Student: A phenylalanine sits among leucines and isoleucines at this site on spore coat protein Z from Psychrobacillus insolitus. How does the minibinder meet it?

The target sequence is: MNAMKNSICEALHELKIFQDILTDYPNKYFGNLLSKIIDINTIPFSLITMSGGHMSQFDMEEDFETSYFRIESVDRTKGHVVISLLRPLDLEGNITNSRGHLFRLEKTDKIKTIDVSLISAVQPLTIELLKRNIIIEPKW

The starting binder is: PSNKERVLELFRSYLEYMLKKLKEEKDISAEQLSRATKIQQRLSNKLKKFGDKEIDKLLDEIEEVLKEAEEKLNN

In silico complex, binder last:
Amino acid sequence: MNAMKNSICEALHELKIFQDILTDYPNKYFGNLLSKIIDINTIPFSLITMSGGHMSQFDMEEDFETSYFRIESVDRTKGHVVISLLRPLDLEGNITNSRGHLFRLEKTDKIKTIDVSLISAVQPLTIELLKRNIIIEPKW
Amino acid sequence: PSNKERVLELFRSYLEYMLKKLKEEKDISAEQLSRATKIQQRLSNKLKKFGDKEIDKLLDEIEEVLKEAEEKLNN
């Protein structure tokens, strides 16, 4: 249990570091080359629960469910992970929880705190989704 | 696979994609080149601790493409 909690926190911490490096903080006037590649500042991932399924979170205000997250912070002392919800959309702009129909992941300001003890694994999105140029767009 | 390995697979995938896109870009601006160079250096500094041969190779290939782009820009 403690070794698993350390493994999860460590993986998410490394993911956060990688995500932060991809964010071009010193020059904020224009997108950088990497923003054309991977929709800057977000690396989407899913979490696997102790029962083996993808963790879902529900947002009551906008009435949607998602298993796609952005890492916001990791508190190793309390064993908490703060994530934001990504809205999963198909080609028509409708919510989809089918990976086969996934066309876009929209950033939201919806924050959740997850107890690491509920997590068995971190599942980053596969390269196939990157090849399809899944768009991660907060807005224009 | 362990959580560490899953994260390393993600890093390899992003680096492969990044390398592909840099090779496809015909006209990198001086600003884009400066940004890409800083990102490559930061990634190299942070990721070398993993001792992953493929990550190191991909980072070296990205650096090489950026140096070639710099030479074109300066000639």
């Amino acid at each position: 249990m403690n070794a698993m909690k350390n493994s999860i926190c460590e993986a998410l911490h490394e993911l956060k570091i990688f995500q932060d490096i991809l964010t071009d903080y010193p020059n904020k006037y224009f997108g950088n080359l990497l923003s054309k590649i991977i929709d800057i500042n977000t690396i989407p991932f899913s979490l696997i629960t102790m029962s083996g399924g993808h963790m879902s979170q529900f947002d009551m205000e906008e009435d949607f469910e998602t298993s796609y997250f952005r890492i916001e912070s990791v508190d190793r002392t309390k064993g908490h992970v703060v994530i934001s919800l990504l809205r999963p959309l198909d080609l028509e702009g409708n919510i989809t929880n089918s990976r086969g129909h996934l066309f876009r992941l929209e950033k939201t300001d919806k924050i959740k705190t997850i107890d690491v003890s509920l997590i068995s694994a971190v599942q980053p999105l596969t390269i196939e989704l990157l090849k399809r140029n899944i768009i991660i767009e907060p807005k224009w | 696979p362990s959580n560490k390995e899953r994260v390393l697979e993600l890093f390899r995938s992003y680096l492969e994609y990044m390398l592909k896109k840099l090779k496809e870009e015909k006209d990198i601006s001086a600003e884009q080149l400066s940004r890409a160079t800083k990102i490559q250096q930061r990634l190299s500094n942070k990721l070398k601790k993993f001792g992953d041969k493929e990550i190191d190779k991909l980072l070296d290939e990205i650096e090489e493409v950026l140096k070639e782009a710099e030479e074109k820009l300066n000639n």

Tutor: That is target Phe18, on a helix. The binder reaches it with Phe11 and Tyr14 from helix 1 and Leu43 from helix 2, while the target's Glu14 and Asp24 form salt bridges with binder Lys49 and Arg35. All structures and binding effects here are computed by a model, not measured.

Student: The starting binder is our template, the best design so far. What does Phe11→Met do in helix 1?

Tutor: It is expected to reduce affinity. Methionine still lies against target Glu14 and Phe18, but a flexible chain may fit there less well than a flat ring. Elsewhere, binder Arg42 loses target Ile21, and the Lys49 salt bridge goes.

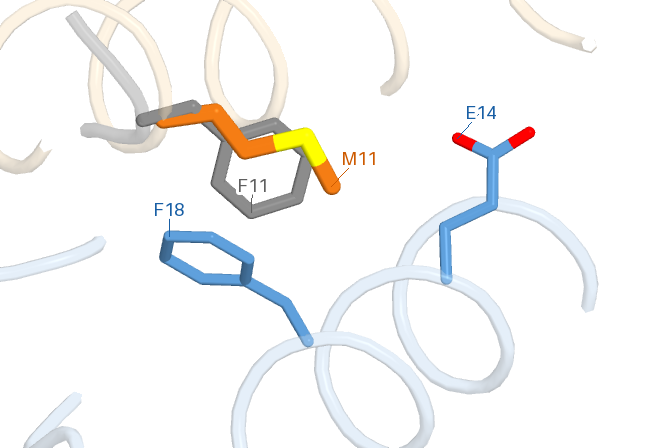
Phe11→Met beside target Glu14 and Phe18, with the old side chain gray, the new one orange and target residues blue. In every panel, a dashed line is a polar contact in that particular model; the text goes by what most predictions agree on, which may be fewer bonds.

Student: And Tyr17→Lys, further along that helix?

Tutor: By the model, that design is much less likely to bind. The tyrosine rests on target Ile37 and hydrogen-bonds to Asn133; with lysine, the binder cannot be placed reliably. A charge probably makes a poor replacement for a ring on this largely nonpolar surface.

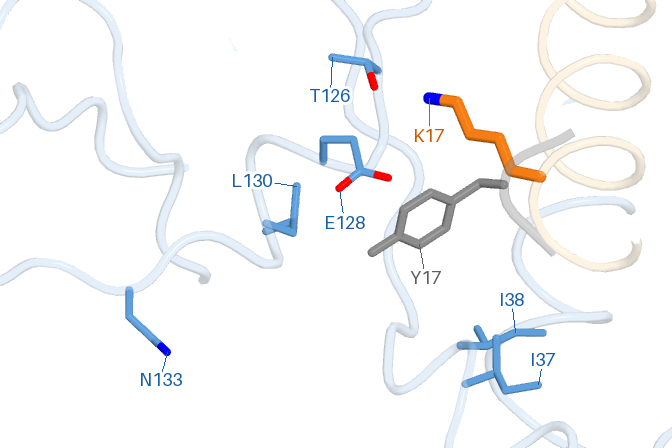
Tyr17→Lys with target Ile37, Ile38, Leu130 and Asn133.

Student: What about Val7→Leu, early in helix 1?

Tutor: This substitution is expected to enhance affinity, and it joins the template. Valine reaches only target Ala11, whereas leucine also reaches Glu14 and Leu15. The longer side chain seems to fill space against the target helix. Binder Glu25 also gains a contact with target Ile37.

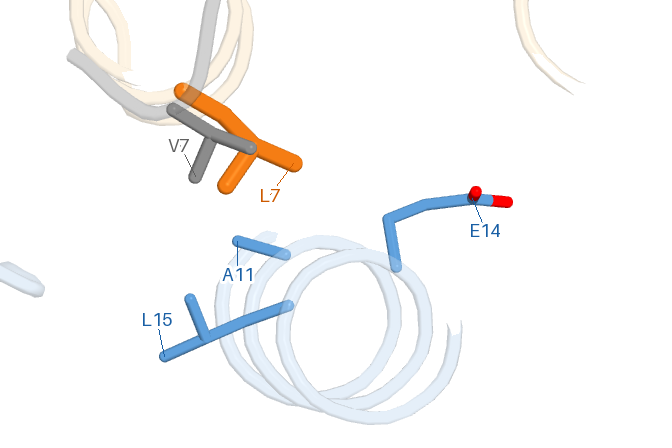
Val7→Leu with target Ala11, Glu14 and Leu15.

Student: With Leu7 in place, how does Ile28→Met fare in the loop between helices 1 and 2?

Tutor: A large reduction in affinity is expected. Isoleucine leans on target Ile37, while methionine finds no lasting partner. The binder shifts, its Tyr14 losing target Ile40 and Ile43 and its Tyr17 losing Ile40. The branched loop residue may therefore help position the neighbouring helix.

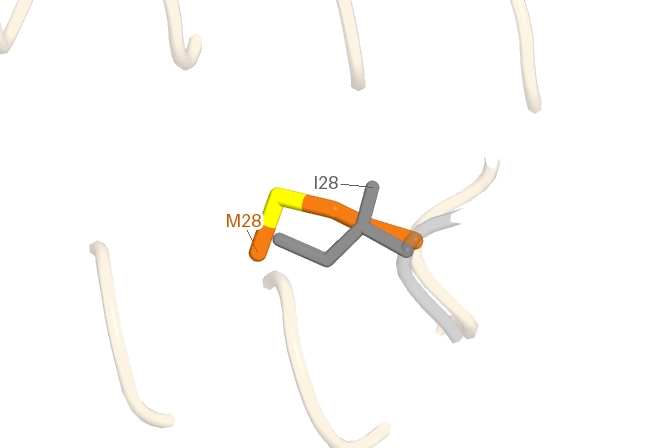
Ile28→Met, with the old binder laid onto the new pose and no target residue near enough to draw.

Student: What comes of Leu7→Pro/Arg35→Glu, in helices 1 and 2?

Tutor: The model makes binding far less likely. In the template, Leu7 lies along the target helix and Arg35 touches target Asn27 and Leu34; the variant has no dependable placement. Proline could distort helix 1, and glutamate could be repelled by target Asp24, but this step cannot separate the two.

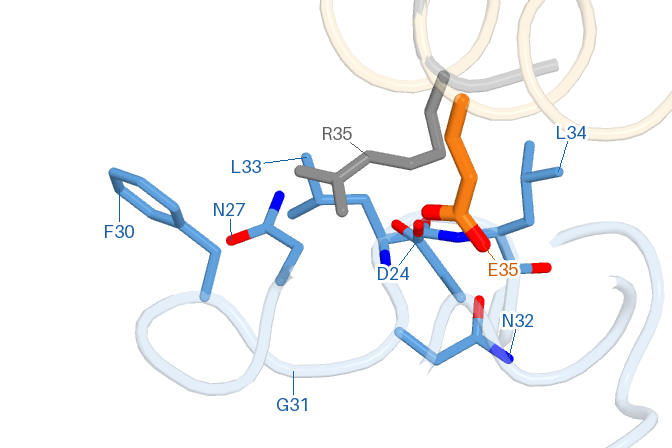
Arg35→Glu, laid onto the template's pose, with target Asp24, Asn27 and Leu34.

Student: And Lys21→Gln, late in helix 1?

Tutor: Affinity is expected to fall. Lysine lies against target Ile37, which glutamine only grazes, so the long hydrocarbon stem of lysine may be what counts. Binder Tyr17, Glu25 and Leu47 also lose their respective contacts with target Ile40, Ile37 and Phe18.

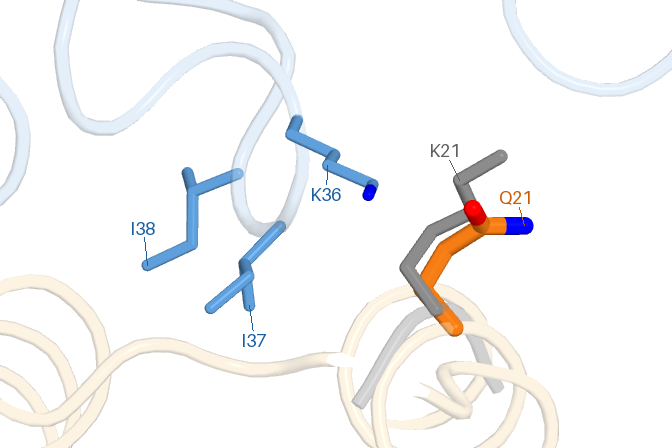
Lys21→Gln with target Lys36, Ile37 and Ile38.

Student: How about Gln32→Glu/Leu47→Tyr, both in helix 2?

Tutor: That variant is less likely to bind, by the model. Position 32 keeps target Ile37 but loses its hydrogen bond to the backbone of target Leu33, plausibly because glutamate lacks the amide donor. Tyr47 touches target Phe18 as leucine does, while target Glu14 trades binder Lys49 and Phe50 for a salt bridge with Lys46. Either substitution could be responsible.

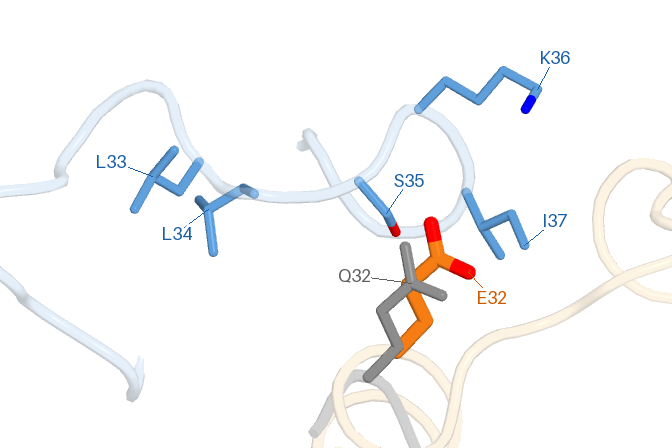
Gln32→Glu with target Leu33, Leu34 and Ile37.

Student: What happens with Tyr14→Gln/Arg35→Gly?

Tutor: It is expected to reduce affinity sharply. Binder Tyr14 nestles among target Phe18, Leu22, Ile40, Ile43 and Leu130, a hydrophobic patch that a smaller, polar glutamine would probably cover poorly. Glycine removes the side chain touching target Asn27 and Leu34 and may loosen helix 2. No trustworthy complex emerges, and neither substitution can be singled out.

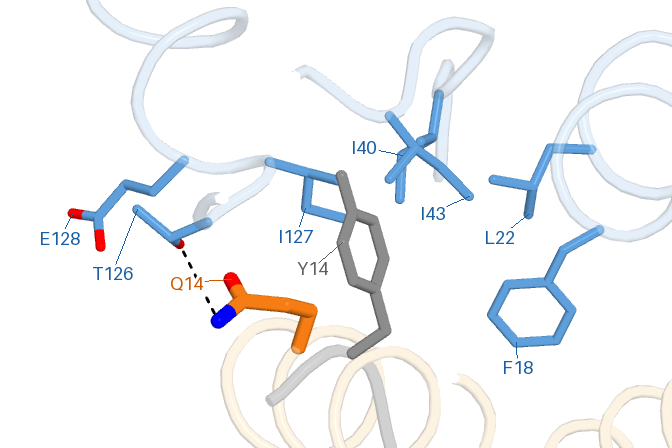
Tyr14→Gln with target Phe18, Leu22, Ile40 and Ile43.

Student: And Tyr14→His/Tyr17→Ala, a helical turn apart?

Tutor: Binding becomes much less likely, by the model, which cannot settle on an arrangement. In the template, Tyr17 contacts target Ile38, Ile40, Ile127 and Leu130 and hydrogen-bonds to the Ile38 backbone. Shrinking both tyrosines presumably strips much of the cover from this nonpolar surface.

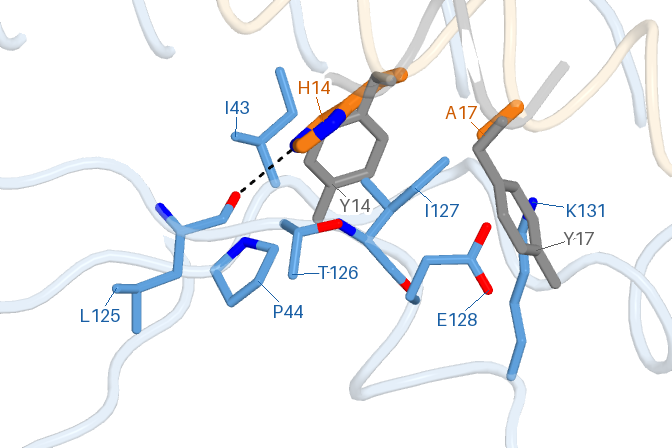
Tyr14→His/Tyr17→Ala with target Ile43, Thr126 and Ile127.

Student: What does Ala36→Ser do in helix 2?

Tutor: Expected affinity drops steeply. Alanine sits against target Leu34, and with serine the binder's position becomes uncertain. The added hydroxyl may be costly to bury beside a leucine, and serine favors helices less, though that contact alone hardly explains so large an effect.

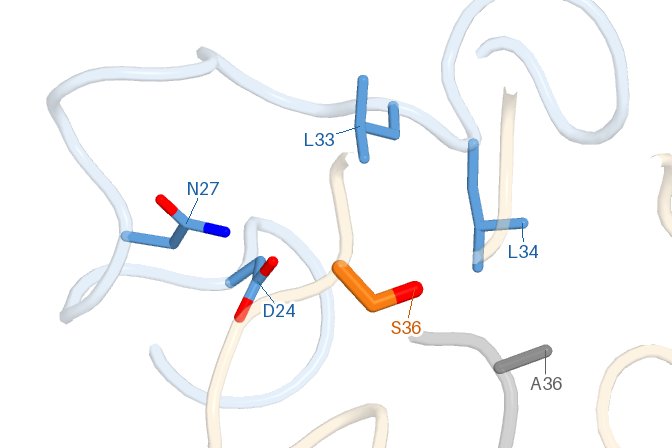
Ala36→Ser, laid onto the template's pose, with target Asp24, Asn27, Leu33 and Leu34.

Student: How does Phe11→Tyr/Ile39→Val do, spanning the two helices?

Tutor: The pair is expected to reduce affinity. Tyr11 keeps target Phe18 but loses Glu14, and binder Leu47 comes away from Phe18. Ile39 only brushes target Ile21, Leu22 and Leu34, and valine brushes just Leu22. This step alone does not show which substitution matters.

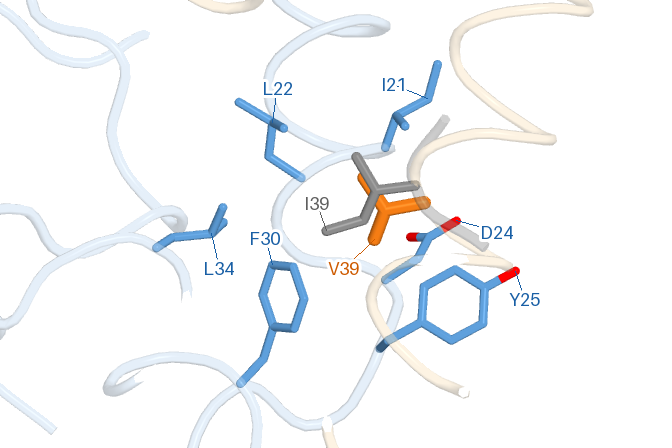
Ile39→Val with target Ile21, Leu22 and Leu34.

Student: And Leu7→Val/Tyr14→Leu, in helix 1?

Tutor: By the model, it is far less likely to bind. Val7 keeps target Ala11 and Leu15 but gives up Glu14. Leu14 keeps target Phe18 and Ile43 but no longer reaches Leu22, Ile40 or Leu130. Returning to valine undoes an earlier gain, and the contacts suggest that position 14 needs reach as well as hydrophobicity.

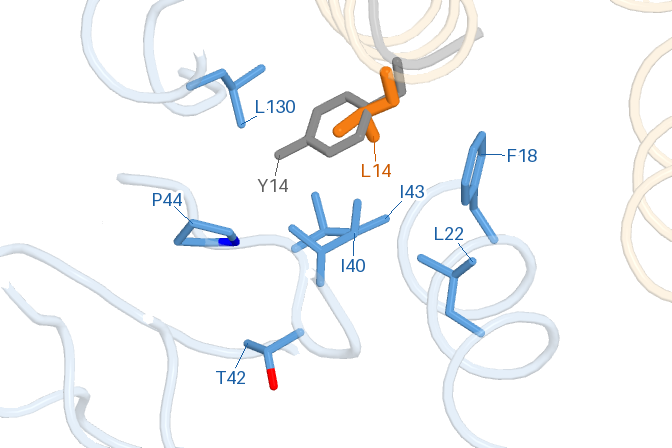
Tyr14→Leu with target Phe18, Leu22, Ile40, Ile43 and Leu130.

Student: What about Ile39→Val by itself?

Tutor: Predicted affinity is about unchanged, so the template keeps isoleucine. Valine settles against target Leu34 in place of isoleucine's glancing contacts. That points to Phe11→Tyr as the likely liability in the earlier pair, perhaps because its hydroxyl fits poorly there.

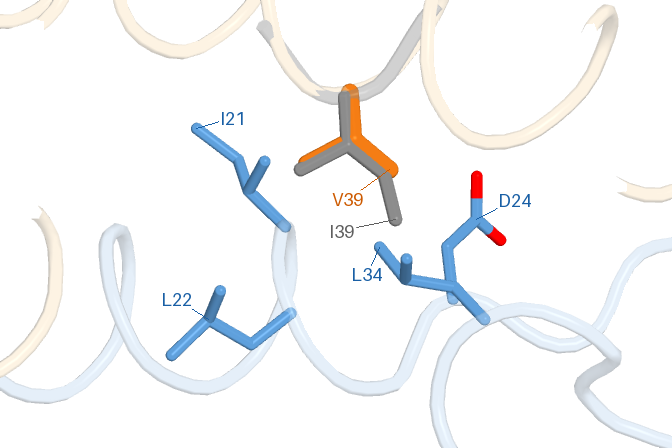
Ile39→Val with target Ile21, Leu22, Asp24 and Leu34.

Student: What is the result of Phe11→Asp?

Tutor: It is expected to reduce affinity greatly, and no reliable bound structure appears. Aspartate removes the ring lying against target Phe18 and Glu14 and would put a negative charge beside that glutamate. Taken with methionine and tyrosine, this suggests a preference for a purely nonpolar ring.

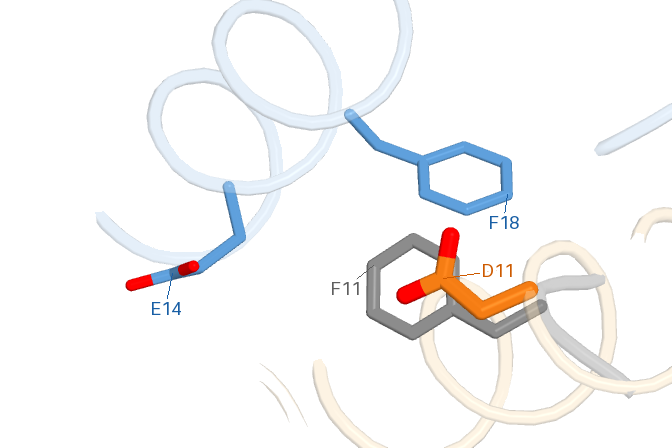
Phe11→Asp, laid onto the template's pose, with target Glu14 and Phe18.

Student: And Leu43→Thr/Leu47→Lys, in helix 2?

Tutor: The model rates binding as much less likely. Both leucines touch target Phe18, and Leu43 also meets Ile21. Threonine merely skims Ile21, and lysine holds no stable contact. The binder shifts: Leu7 picks up target Phe18 and Pro124, Leu10 swaps target Ile43 for Thr126, and Tyr14 loses target Phe18 and Ile43. Together, the leucines appear to keep it seated.

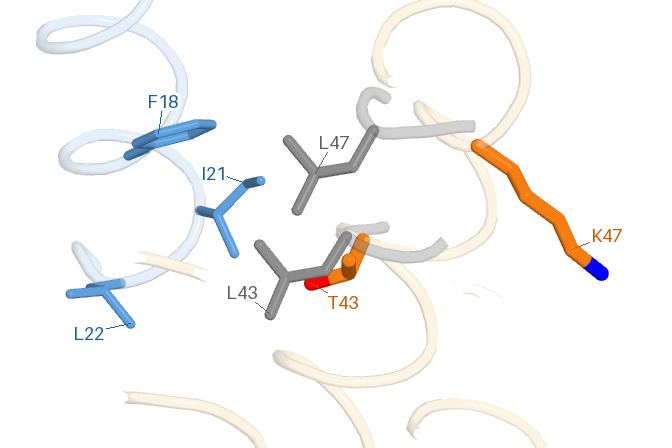
Leu43→Thr/Leu47→Lys with target Phe18, Ile21 and Leu22.

Student: How does Tyr14→Leu/Ile39→His fare?

Tutor: A large loss of affinity is expected, with no credible placement for the binder. Leucine probably underfills the tyrosine's patch, while histidine brings a polar ring near target Ile21, Leu22 and Leu34. Their separate shares are unknown.

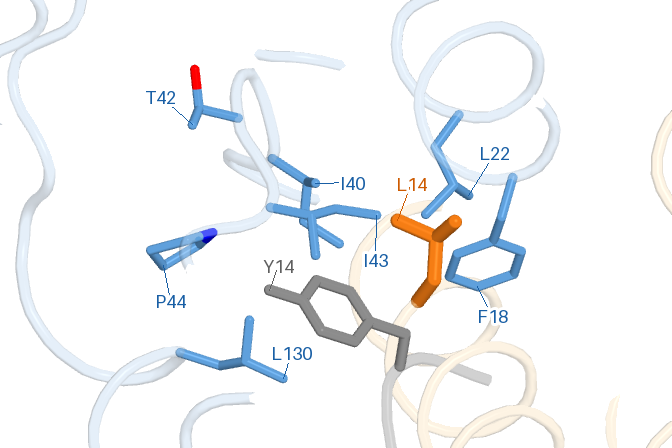
Tyr14→Leu, laid onto the template's pose, with target Phe18, Leu22, Ile40 and Ile43.

Student: What about Lys4→Met/Lys38→Arg, in helices 1 and 2?

Tutor: This step is expected to enhance affinity, and both substitutions enter the template. Neither lysine has a consistent target partner. Met4 now lies against target Ala11 and Glu14, and Arg38 forms a salt bridge with target Asp24. Methionine may extend the nonpolar face, and arginine's broad charged group may reach the aspartate more easily, but neither can be credited alone.

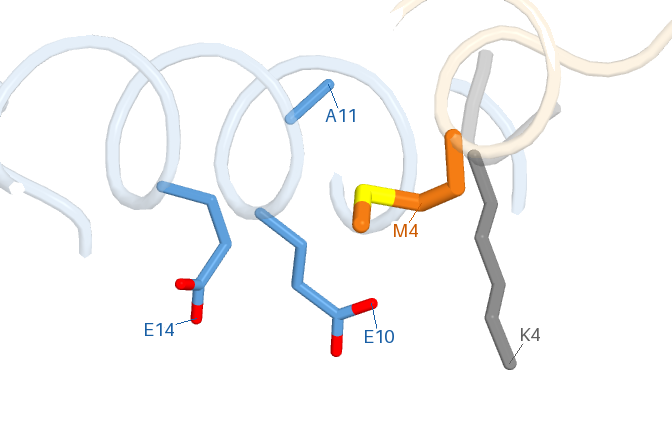
Lys4→Met with target Glu10, Ala11 and Glu14.

Student: Which design comes out best overall?

Tutor: The one carrying Lys4→Met/Val7→Leu/Lys38→Arg. By the model, it is far more likely to bind than the starting binder, and its interface is predicted with confidence.

Its sequence is: PSNMERLLELFRSYLEYMLKKLKEEKDISAEQLSRATRIQQRLSNKLKKFGDKEIDKLLDEIEEVLKEAEEKLNN

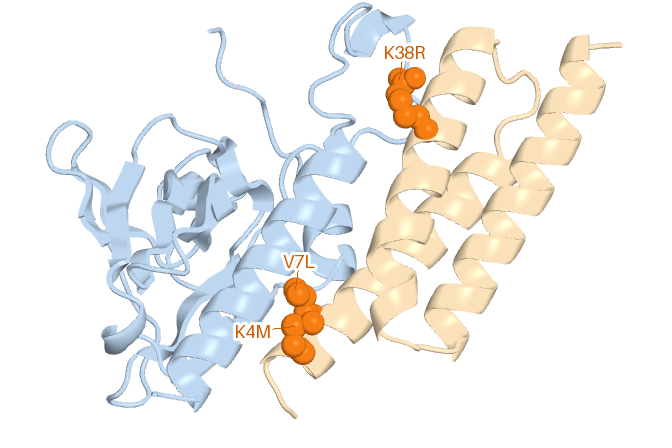
The whole final complex, with the target pale blue, the binder pale orange and the side chains of Met4, Leu7 and Arg38 as orange spheres.

Student: So what does this target want from a binder?

Tutor: The predictions favor broad hydrophobic cover around target Phe18. On binder helix 1, that means leucine at 7, phenylalanine at 11 and tyrosines at 14 and 17; on helix 2, leucines at 43 and 47. The evidence for 14, 43 and 47 comes only from paired substitutions. Binder Lys21 and Ile28 are favored near target Ile37, as is binder Ala36 near target Leu34, while position 39 accepts isoleucine or valine.

At the edges, the favored design has Met4 against the target helix, arginines at 35, 38 and 42 around target Asp24, and Lys49 paired with target Glu14. The predictions argue against shrinking the aromatic residues, putting polar or charged groups into the hydrophobic face and, more tentatively, placing proline or glycine in the helices.